A nanobody against a DUF1330 domain-containing protein

The surface that this nanobody covers on its target, a DUF1330 domain-containing protein from Burkholderiales, is a largely polar patch formed by a helix end, the strand that follows it and neighbouring loops. All structures and binding outcomes here are computed predictions, with no affinity measurements behind them.

Target sequence: MAAYAIGFITAHNTDWQKEYGEKMPAVFARHQGKVLAKSGAQKLEGDLQVGAMVVVVEFPTAEHAQAWYTDPEHEHLKQLRRTGADFDLILVNGI

Starting nanobody: EVQLVESGGGVVQPGGSLRLSCVASRIISSLDLMAWYRQTPGNQRDWLATIFSDDRTKYADSVKGRFTVSRDNAKNTVYLQMNSLRPEDTALYYCRDKIREYWGQGTLVTVSS

A model of the two together, with the target as the first chain:
């Protein structure tokens, strides 16, 4: 069953973005992650507060997504991102 | 369990100053990446300032030049000096440990004439 990682990002500064953008695609590829969306979100109803940008990534299984999340290179990139952004991340199973 | 405690909030007139404190529990062994946020009702928390392990600081445009973040590692405490306060600075102020992802409970600042 496919799994979907959905991230909500609000950047405070841009110092981290170059290295993160250069290195994260390889981490996605290692775990067969496919970026399906990366944009601001339009609120259609409700009171959910979302960040400035929403990212949706598809993985072949939840196990692939979890392996991506714990990858040692991703750990480095998480800490880099945390220096300049707020981030919320959830994992949702497909049907 | 509360890991960060903010204090120093209160009521102040426009143009006034306040200094907020954020005391970290002993479980937090270092203050390497600490930040201040504020929140008005119905809105998400807005980032204000970050202090890095090497004492570099960064600020949101809305507070740059008026607010100063600092750290005292011996007291396991982070400070936010707020000068030239405006009515729009009225909010609940939080500190956050960005490495461990802890939030404090907040301290209220009200700026009114």
């Amino acid at each position: 069953m496919a799994a979907y990682a959905i991230g909500f990002i609000t950047a405070h500064n841009t110092d981290w973005q170059k290295e993160y953008g250069e290195k994260m695609p390889a981490v996605f590829a290692r775990h067969q992650g496919k970026v399906l969306a990366k944009s601001g979100a339009q609120k259609l109803e409700g009171d959910l507060q979302v960040g400035a940008m929403v990212v949706v990534v598809e993985f072949p299984t939840a196990e692939h997504a979890q392996a991506w999340y714990t990858d040692p290179e991703h750990e480095h990139l998480k800490q880099l991102r945390r220096t300049g952004a707020d981030f919320d991340l959830i994992l949702v199973n497909g049907i | 369990e509360v890991q960060l405690v903010e204090s120093g909030g209160g009521v102040v007139q426009p143009g006034g100053s306040l200094r907020l404190s954020c005391v970290a529990s002993r479980i937090i062994s270092s203050l390497d990446l600490m930040a201040w946020y504020r929140q008005t009702p119905g809105n998400q928390r807005d980032w204000l300032a970050t202090i890095f392990s090497d004492d570099r600081t960064k600020y949101a445009d809305s507070v740059k030049g008026r607010f100063t973040v600092s750290r005292d590692n011996a007291k396991n405490t982070v400070y936010l000096q707020m000068n030239s306060l405006r009515p729009e600075d009225t909010a609940l102020y939080y500190c956050r440990d960005k490495i461990r992802e802890y939030w404090g409970q907040g301290t209220l600042v009200t700026v009114s004439s």

Numbering is sequential along each chain rather than by an antibody scheme. On the target's helix, T83 lies against the binder's L33 and F52, and R82 pairs with its E101. The strand's D86 receives salt bridges from the binder's R96 and K98 and a hydrogen bond from its Y37. In the loops, the target's H12 meets Y37 and W47, its N13 and D15 meet K58, and its Q49 meets Q44. Each step makes substitutions in the parent sequence, the best nanobody so far.

The first step makes R96K and I99M, both in CDR3, and predicted binding is essentially unchanged. K96 loses the salt bridge to the target's D86, while M99 settles against its Q79 and the binder's K98 gains a hydrogen bond to its H12. Gains and losses may cancel, and the parent stays.

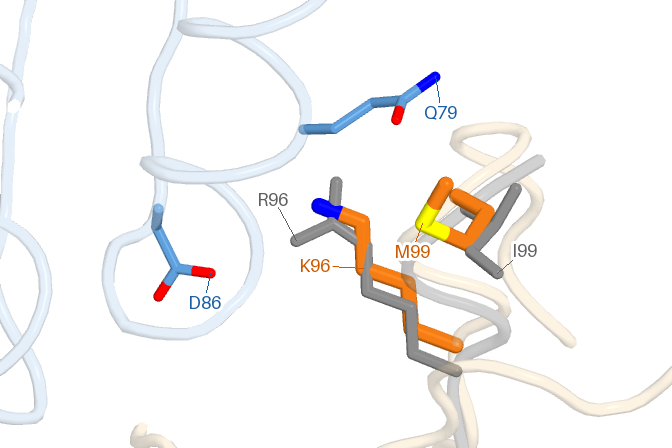
R96K and I99M beside the target's Q79 and D86, with old side chains gray, new ones orange and target residues blue. These views use one predicted model apiece and draw its polar contacts as dashes; only those that persist from model to model count as bonds in the text.

With L33S in CDR1 and K98F in CDR3, the nanobody is predicted to bind far worse. No reliable complex emerges. Serine offers little surface to the target's T83, and phenylalanine cannot reproduce lysine's bonds to D86 and the A85 backbone, so either could be responsible.

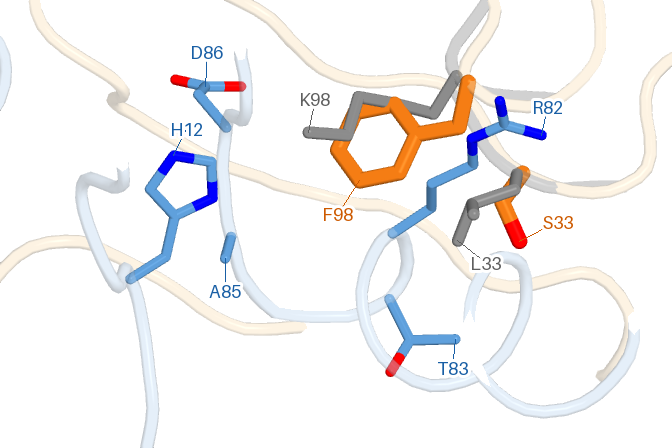
L33S and K98F on the parent's pose, near target H12, R82, T83, A85 and D86.

F52V in CDR2, together with R96Q, is also predicted to bind much worse. Its placement is uncertain, but valine removes the ring that covered the target's T83, and glutamine removes a charge facing D86.

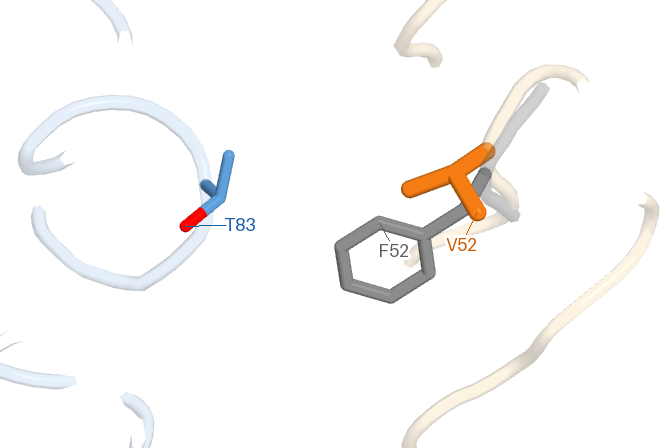
F52V on the parent's pose, beside target T83.

The next step pairs F52Y with I99T and is predicted to bind better. Y52 keeps a ring against the target's T83 and, with a hydroxyl added, hydrogen-bonds to N13 and the T83 backbone. Where I99 only grazed the target's Q79 and R82, the backbone of T99 hydrogen-bonds to both. Either substitution could supply the gain, and both enter the parent sequence.

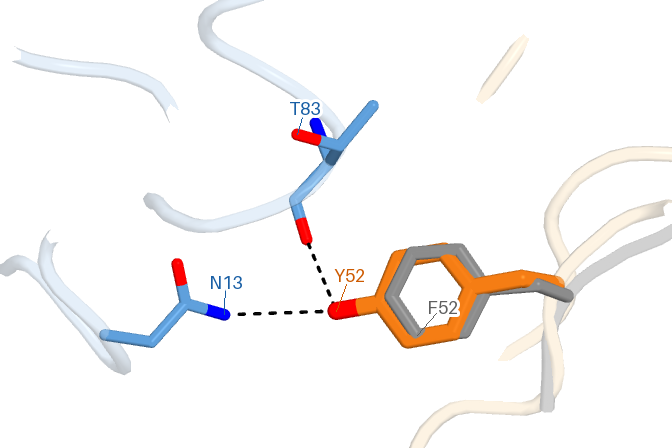
F52Y with target N13 and T83.

Combining L33I with R96G gives far worse predicted binding. The model finds no dependable arrangement. L33 now rests against the target's R82 as well as T83, and isoleucine branches differently, while glycine leaves no side chain to answer D86.

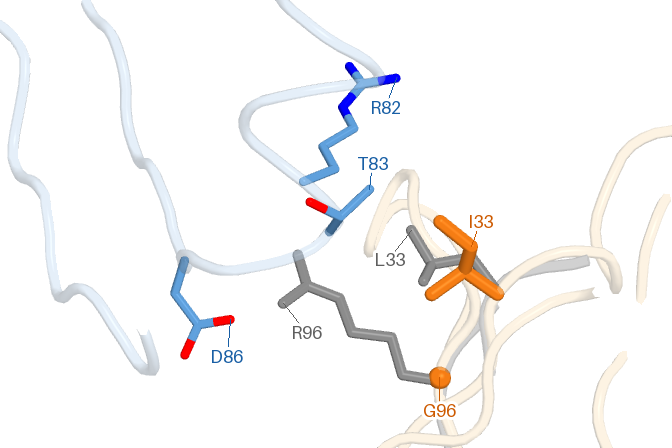
L33I and R96G on the parent's pose, near target R82, T83 and D86.

S29K in CDR1 and E101Q in CDR3 yield a variant predicted to bind better. Position 29 makes no lasting contact before or after. Q101 still lies along the target's R82 but gives up the salt bridge, and the binder's K98 gains a hydrogen bond to the R82 backbone. That bond, or the more positive overall charge, may help, though the contacts do not settle it. Both substitutions are carried forward.

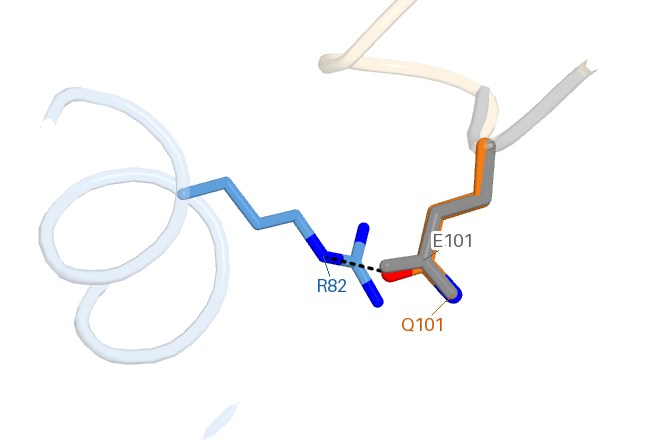
E101Q beside target R82.

The variant with K58E in CDR2 and T99E is predicted to bind worse. E99 preserves the backbone bonds to the target's Q79 and R82. E58 gains a hydrogen bond to N13 but loses the salt bridge to D15, and placing one acid near another is a plausible cost.

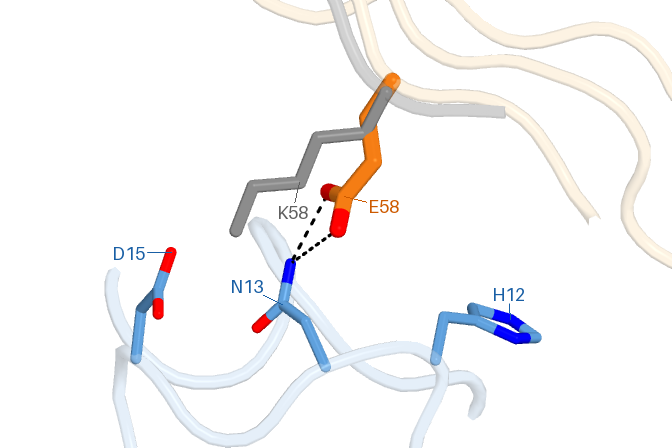
K58E with target H12, N13 and D15.

Predicted binding falls steeply with L33Y and K98T. Y33 touches the target's T83 but no longer R82, and the short threonine loses lysine's bonds to D86 and the R82 and A85 backbone. The binder's T99 also loses its backbone bonds. New contacts, from the binder's Y37 to H12 and its R56 to D15, apparently cannot compensate.

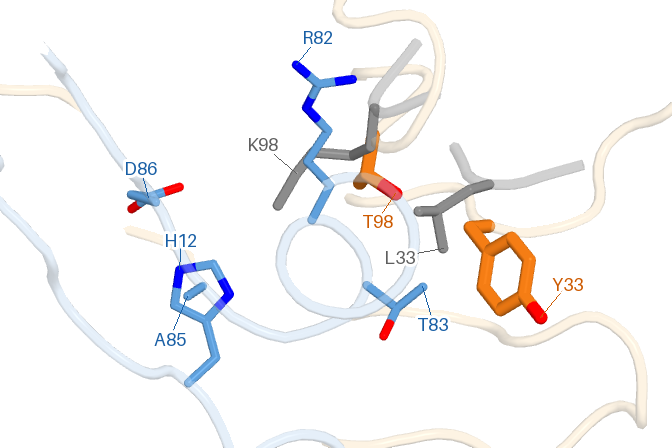
L33Y and K98T with target H12, R82, T83, A85 and D86.

Y52R with K98L is likewise predicted to bind far worse. R52 merely brushes the target's T83, without tyrosine's hydrogen bonds. L98 has no polar tip for D86 or the neighbouring backbone and only skims Q79 and R82.

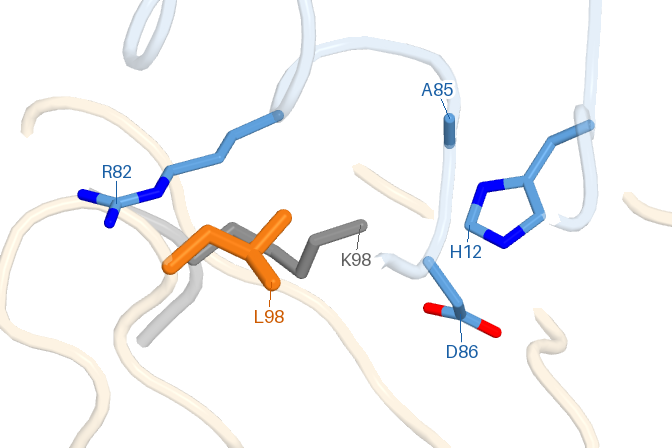
K98L with target H12, R82, A85 and D86.

For L33R and Y52F, the prediction is much worse binding. No trustworthy geometry results. Arginine would bring a positive charge close to the target's R82, and phenylalanine lacks the hydroxyl. Since earlier parents bound in the model with F52, suspicion falls mainly on R33.

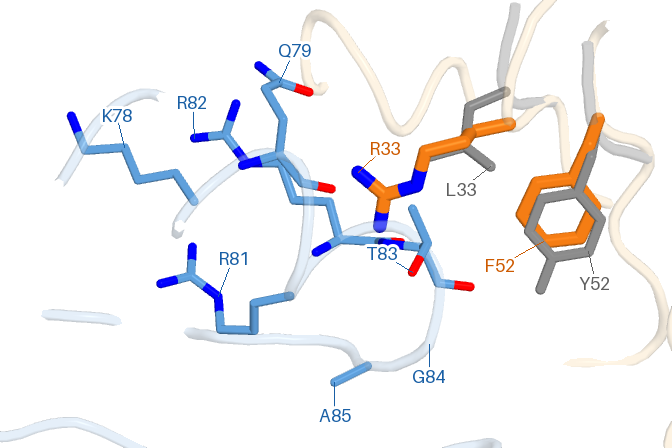
L33R and Y52F on the parent's pose, near target K78, Q79 and R81 to A85.

Pairing L33Y with Q101D is predicted to weaken binding greatly. The complex is too uncertain to read. Both positions bordered the target's R82, where tyrosine may be too bulky and aspartate, despite its complementary charge, too short.

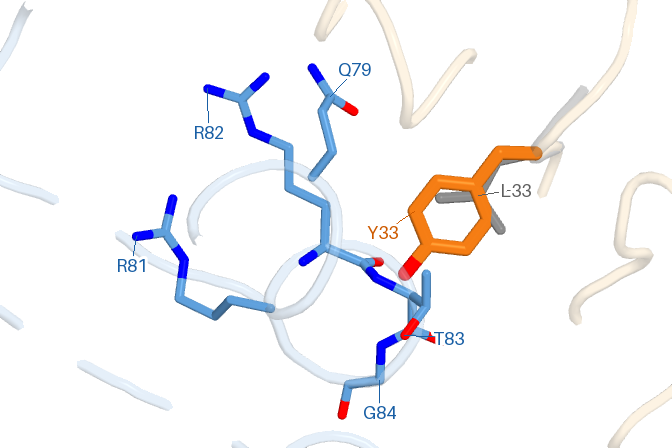
L33Y on the parent's pose, near target Q79 and R81 to G84.

The step to L33W and K58N is predicted to bind far worse, too. The nanobody has no settled position. Tryptophan may crowd the target's R82 and T83, and neutral asparagine cannot form a salt bridge with D15.

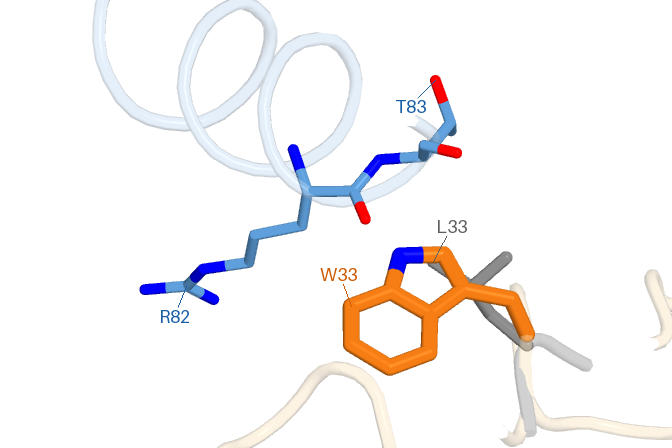
L33W on the parent's pose, beside target R82 and T83.

R96L and Q101E bring a large drop in predicted binding. Again the placement is unreliable. Glutamate at 101 paired with the target's R82 in the starting design, so the likelier cause is leucine, which replaces a partner of D86 with plain hydrocarbon.

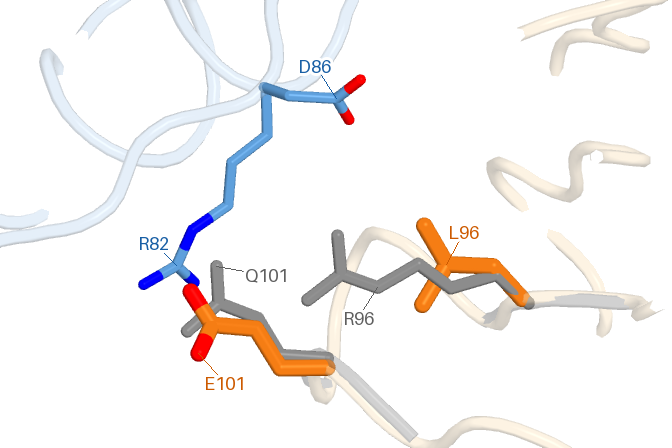
R96L and Q101E on the parent's pose, beside target R82 and D86.

A nanobody carrying L33F and Y52H is predicted to bind much worse. Its contacts cannot be assigned. Phenylalanine adds bulk against the target's R82 and T83, while histidine may be too short to link N13 and T83 as tyrosine does.

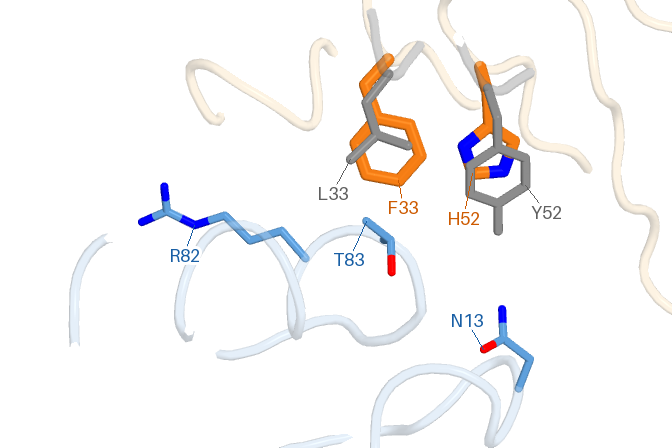
L33F and Y52H with target N13, R82 and T83.

Two asparagines, L33N and R96N, leave predicted binding far worse. No convincing complex forms. The first trades a nonpolar contact with the target's R82 and T83 for a polar amide, and the second lacks the reach and charge that served D86.

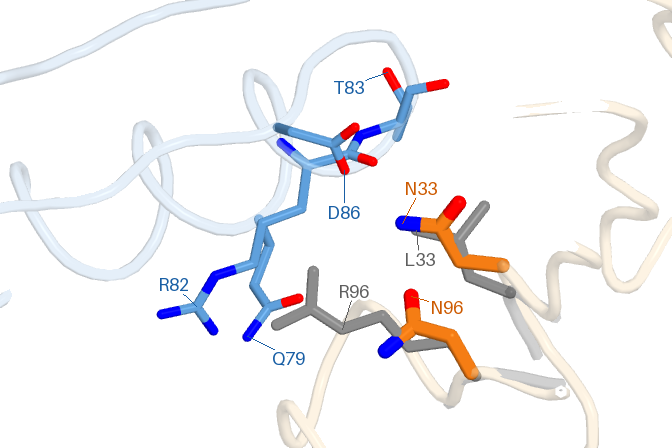
L33N and R96N on the parent's pose, near target Q79, R82, T83 and D86.

Y52T and K58S, both in CDR2, are predicted to bind worse. The smaller side chains hardly reach the target, losing the hydrogen bonds to its N13 and T83 and the salt bridge to D15. The binder's Q101 leaves R82, and its T99 exchanges a backbone bond to Q79 for a side-chain one. A hydroxyl at 52 seems insufficient without a ring to position it.

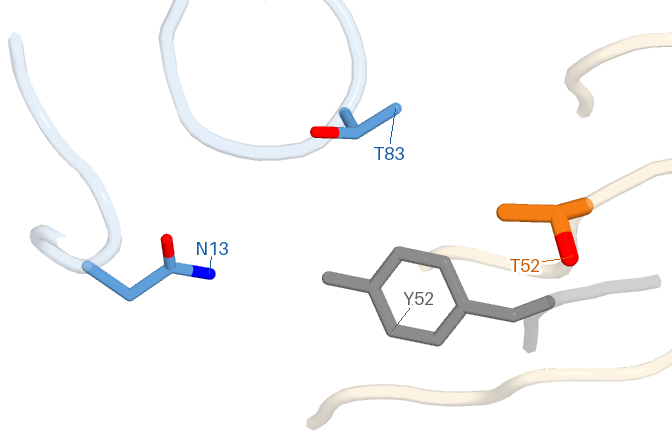
Y52T with target N13 and T83.

With K98E and Q101D, binding is predicted to be far worse. The model cannot place the nanobody with any assurance. Glutamate would face the target's D86 with a like charge and cannot donate lysine's hydrogen bonds, while aspartate shortens the side chain beside R82.

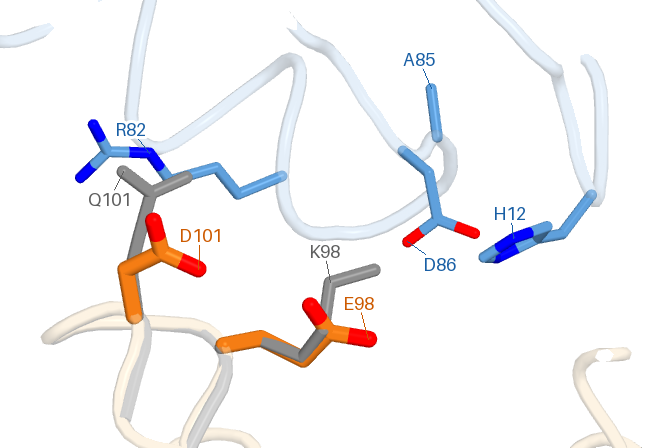
K98E and Q101D on the parent's pose, near target H12, R82, A85 and D86.

S30R in CDR1, combined with Y52F, is predicted to bind worse. Position 30 stays clear of the target. F52 still covers the target's T83 but loses both hydrogen bonds, and a new backbone bond from the binder's G42 to Q49 does not restore the balance. This points to the tyrosine hydroxyl, although R30 could act indirectly.

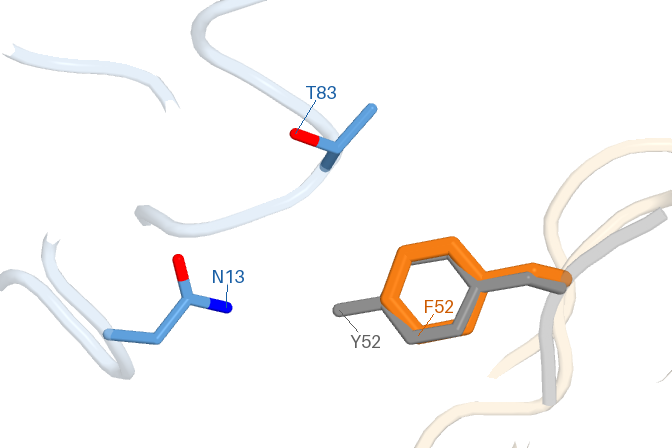
Y52F with target N13 and T83.

L33S alongside K58R is predicted to bind far worse. R58 keeps the salt bridge to the target's D15, though not the contact with N13. S33 loses R82 and scarcely meets T83, and the binder's T99 loses its bond to Q79, while its Y37 regains H12. With the charge at 58 preserved, the missing leucine is the stronger suspect.

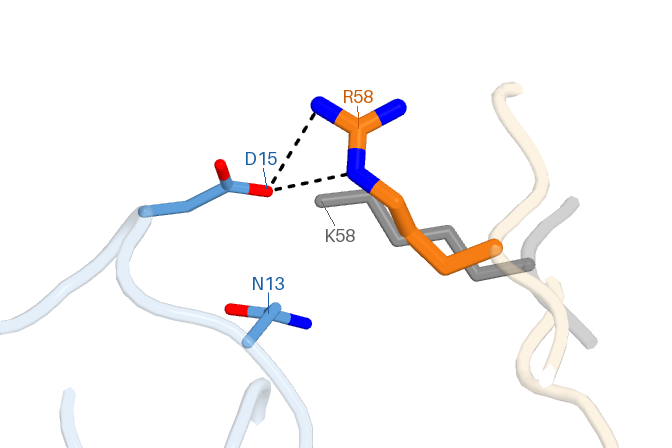
K58R with target N13 and D15.

The best design carries S29K, F52Y, I99T and E101Q. It is predicted to bind far better than the start, with moderate confidence in its interface.

Final nanobody: EVQLVESGGGVVQPGGSLRLSCVASRIIKSLDLMAWYRQTPGNQRDWLATIYSDDRTKYADSVKGRFTVSRDNAKNTVYLQMNSLRPEDTALYYCRDKTRQYWGQGTLVTVSS

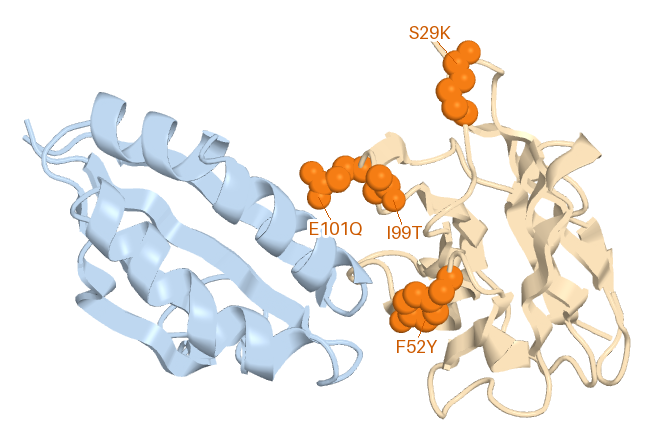
The final complex, target pale blue and binder pale orange, with side chains that differ from the start as orange spheres.

Against this target, the predictions favor leucine at binder position 33 to cover R82 and T83, and tyrosine at 52 to lie on T83 while hydrogen-bonding to its backbone and N13. They favor long, positive side chains opposite the target's acids: K58 for D15, and R96 and K98 for D86, with K98 also bonding to the R82 and A85 backbone. The binder's T99 and Q101 suit the helix, where a salt bridge to R82 appears dispensable, and its framework Y37, Q44 and W47, never varied, complete the interface.

The predictions disfavor replacing L33, even with a similar residue, shrinking the side chain at 52, and removing the positive charge at 58, 96 or 98. Because substitutions always came in pairs, these preferences rest on recurring patterns rather than on isolated tests.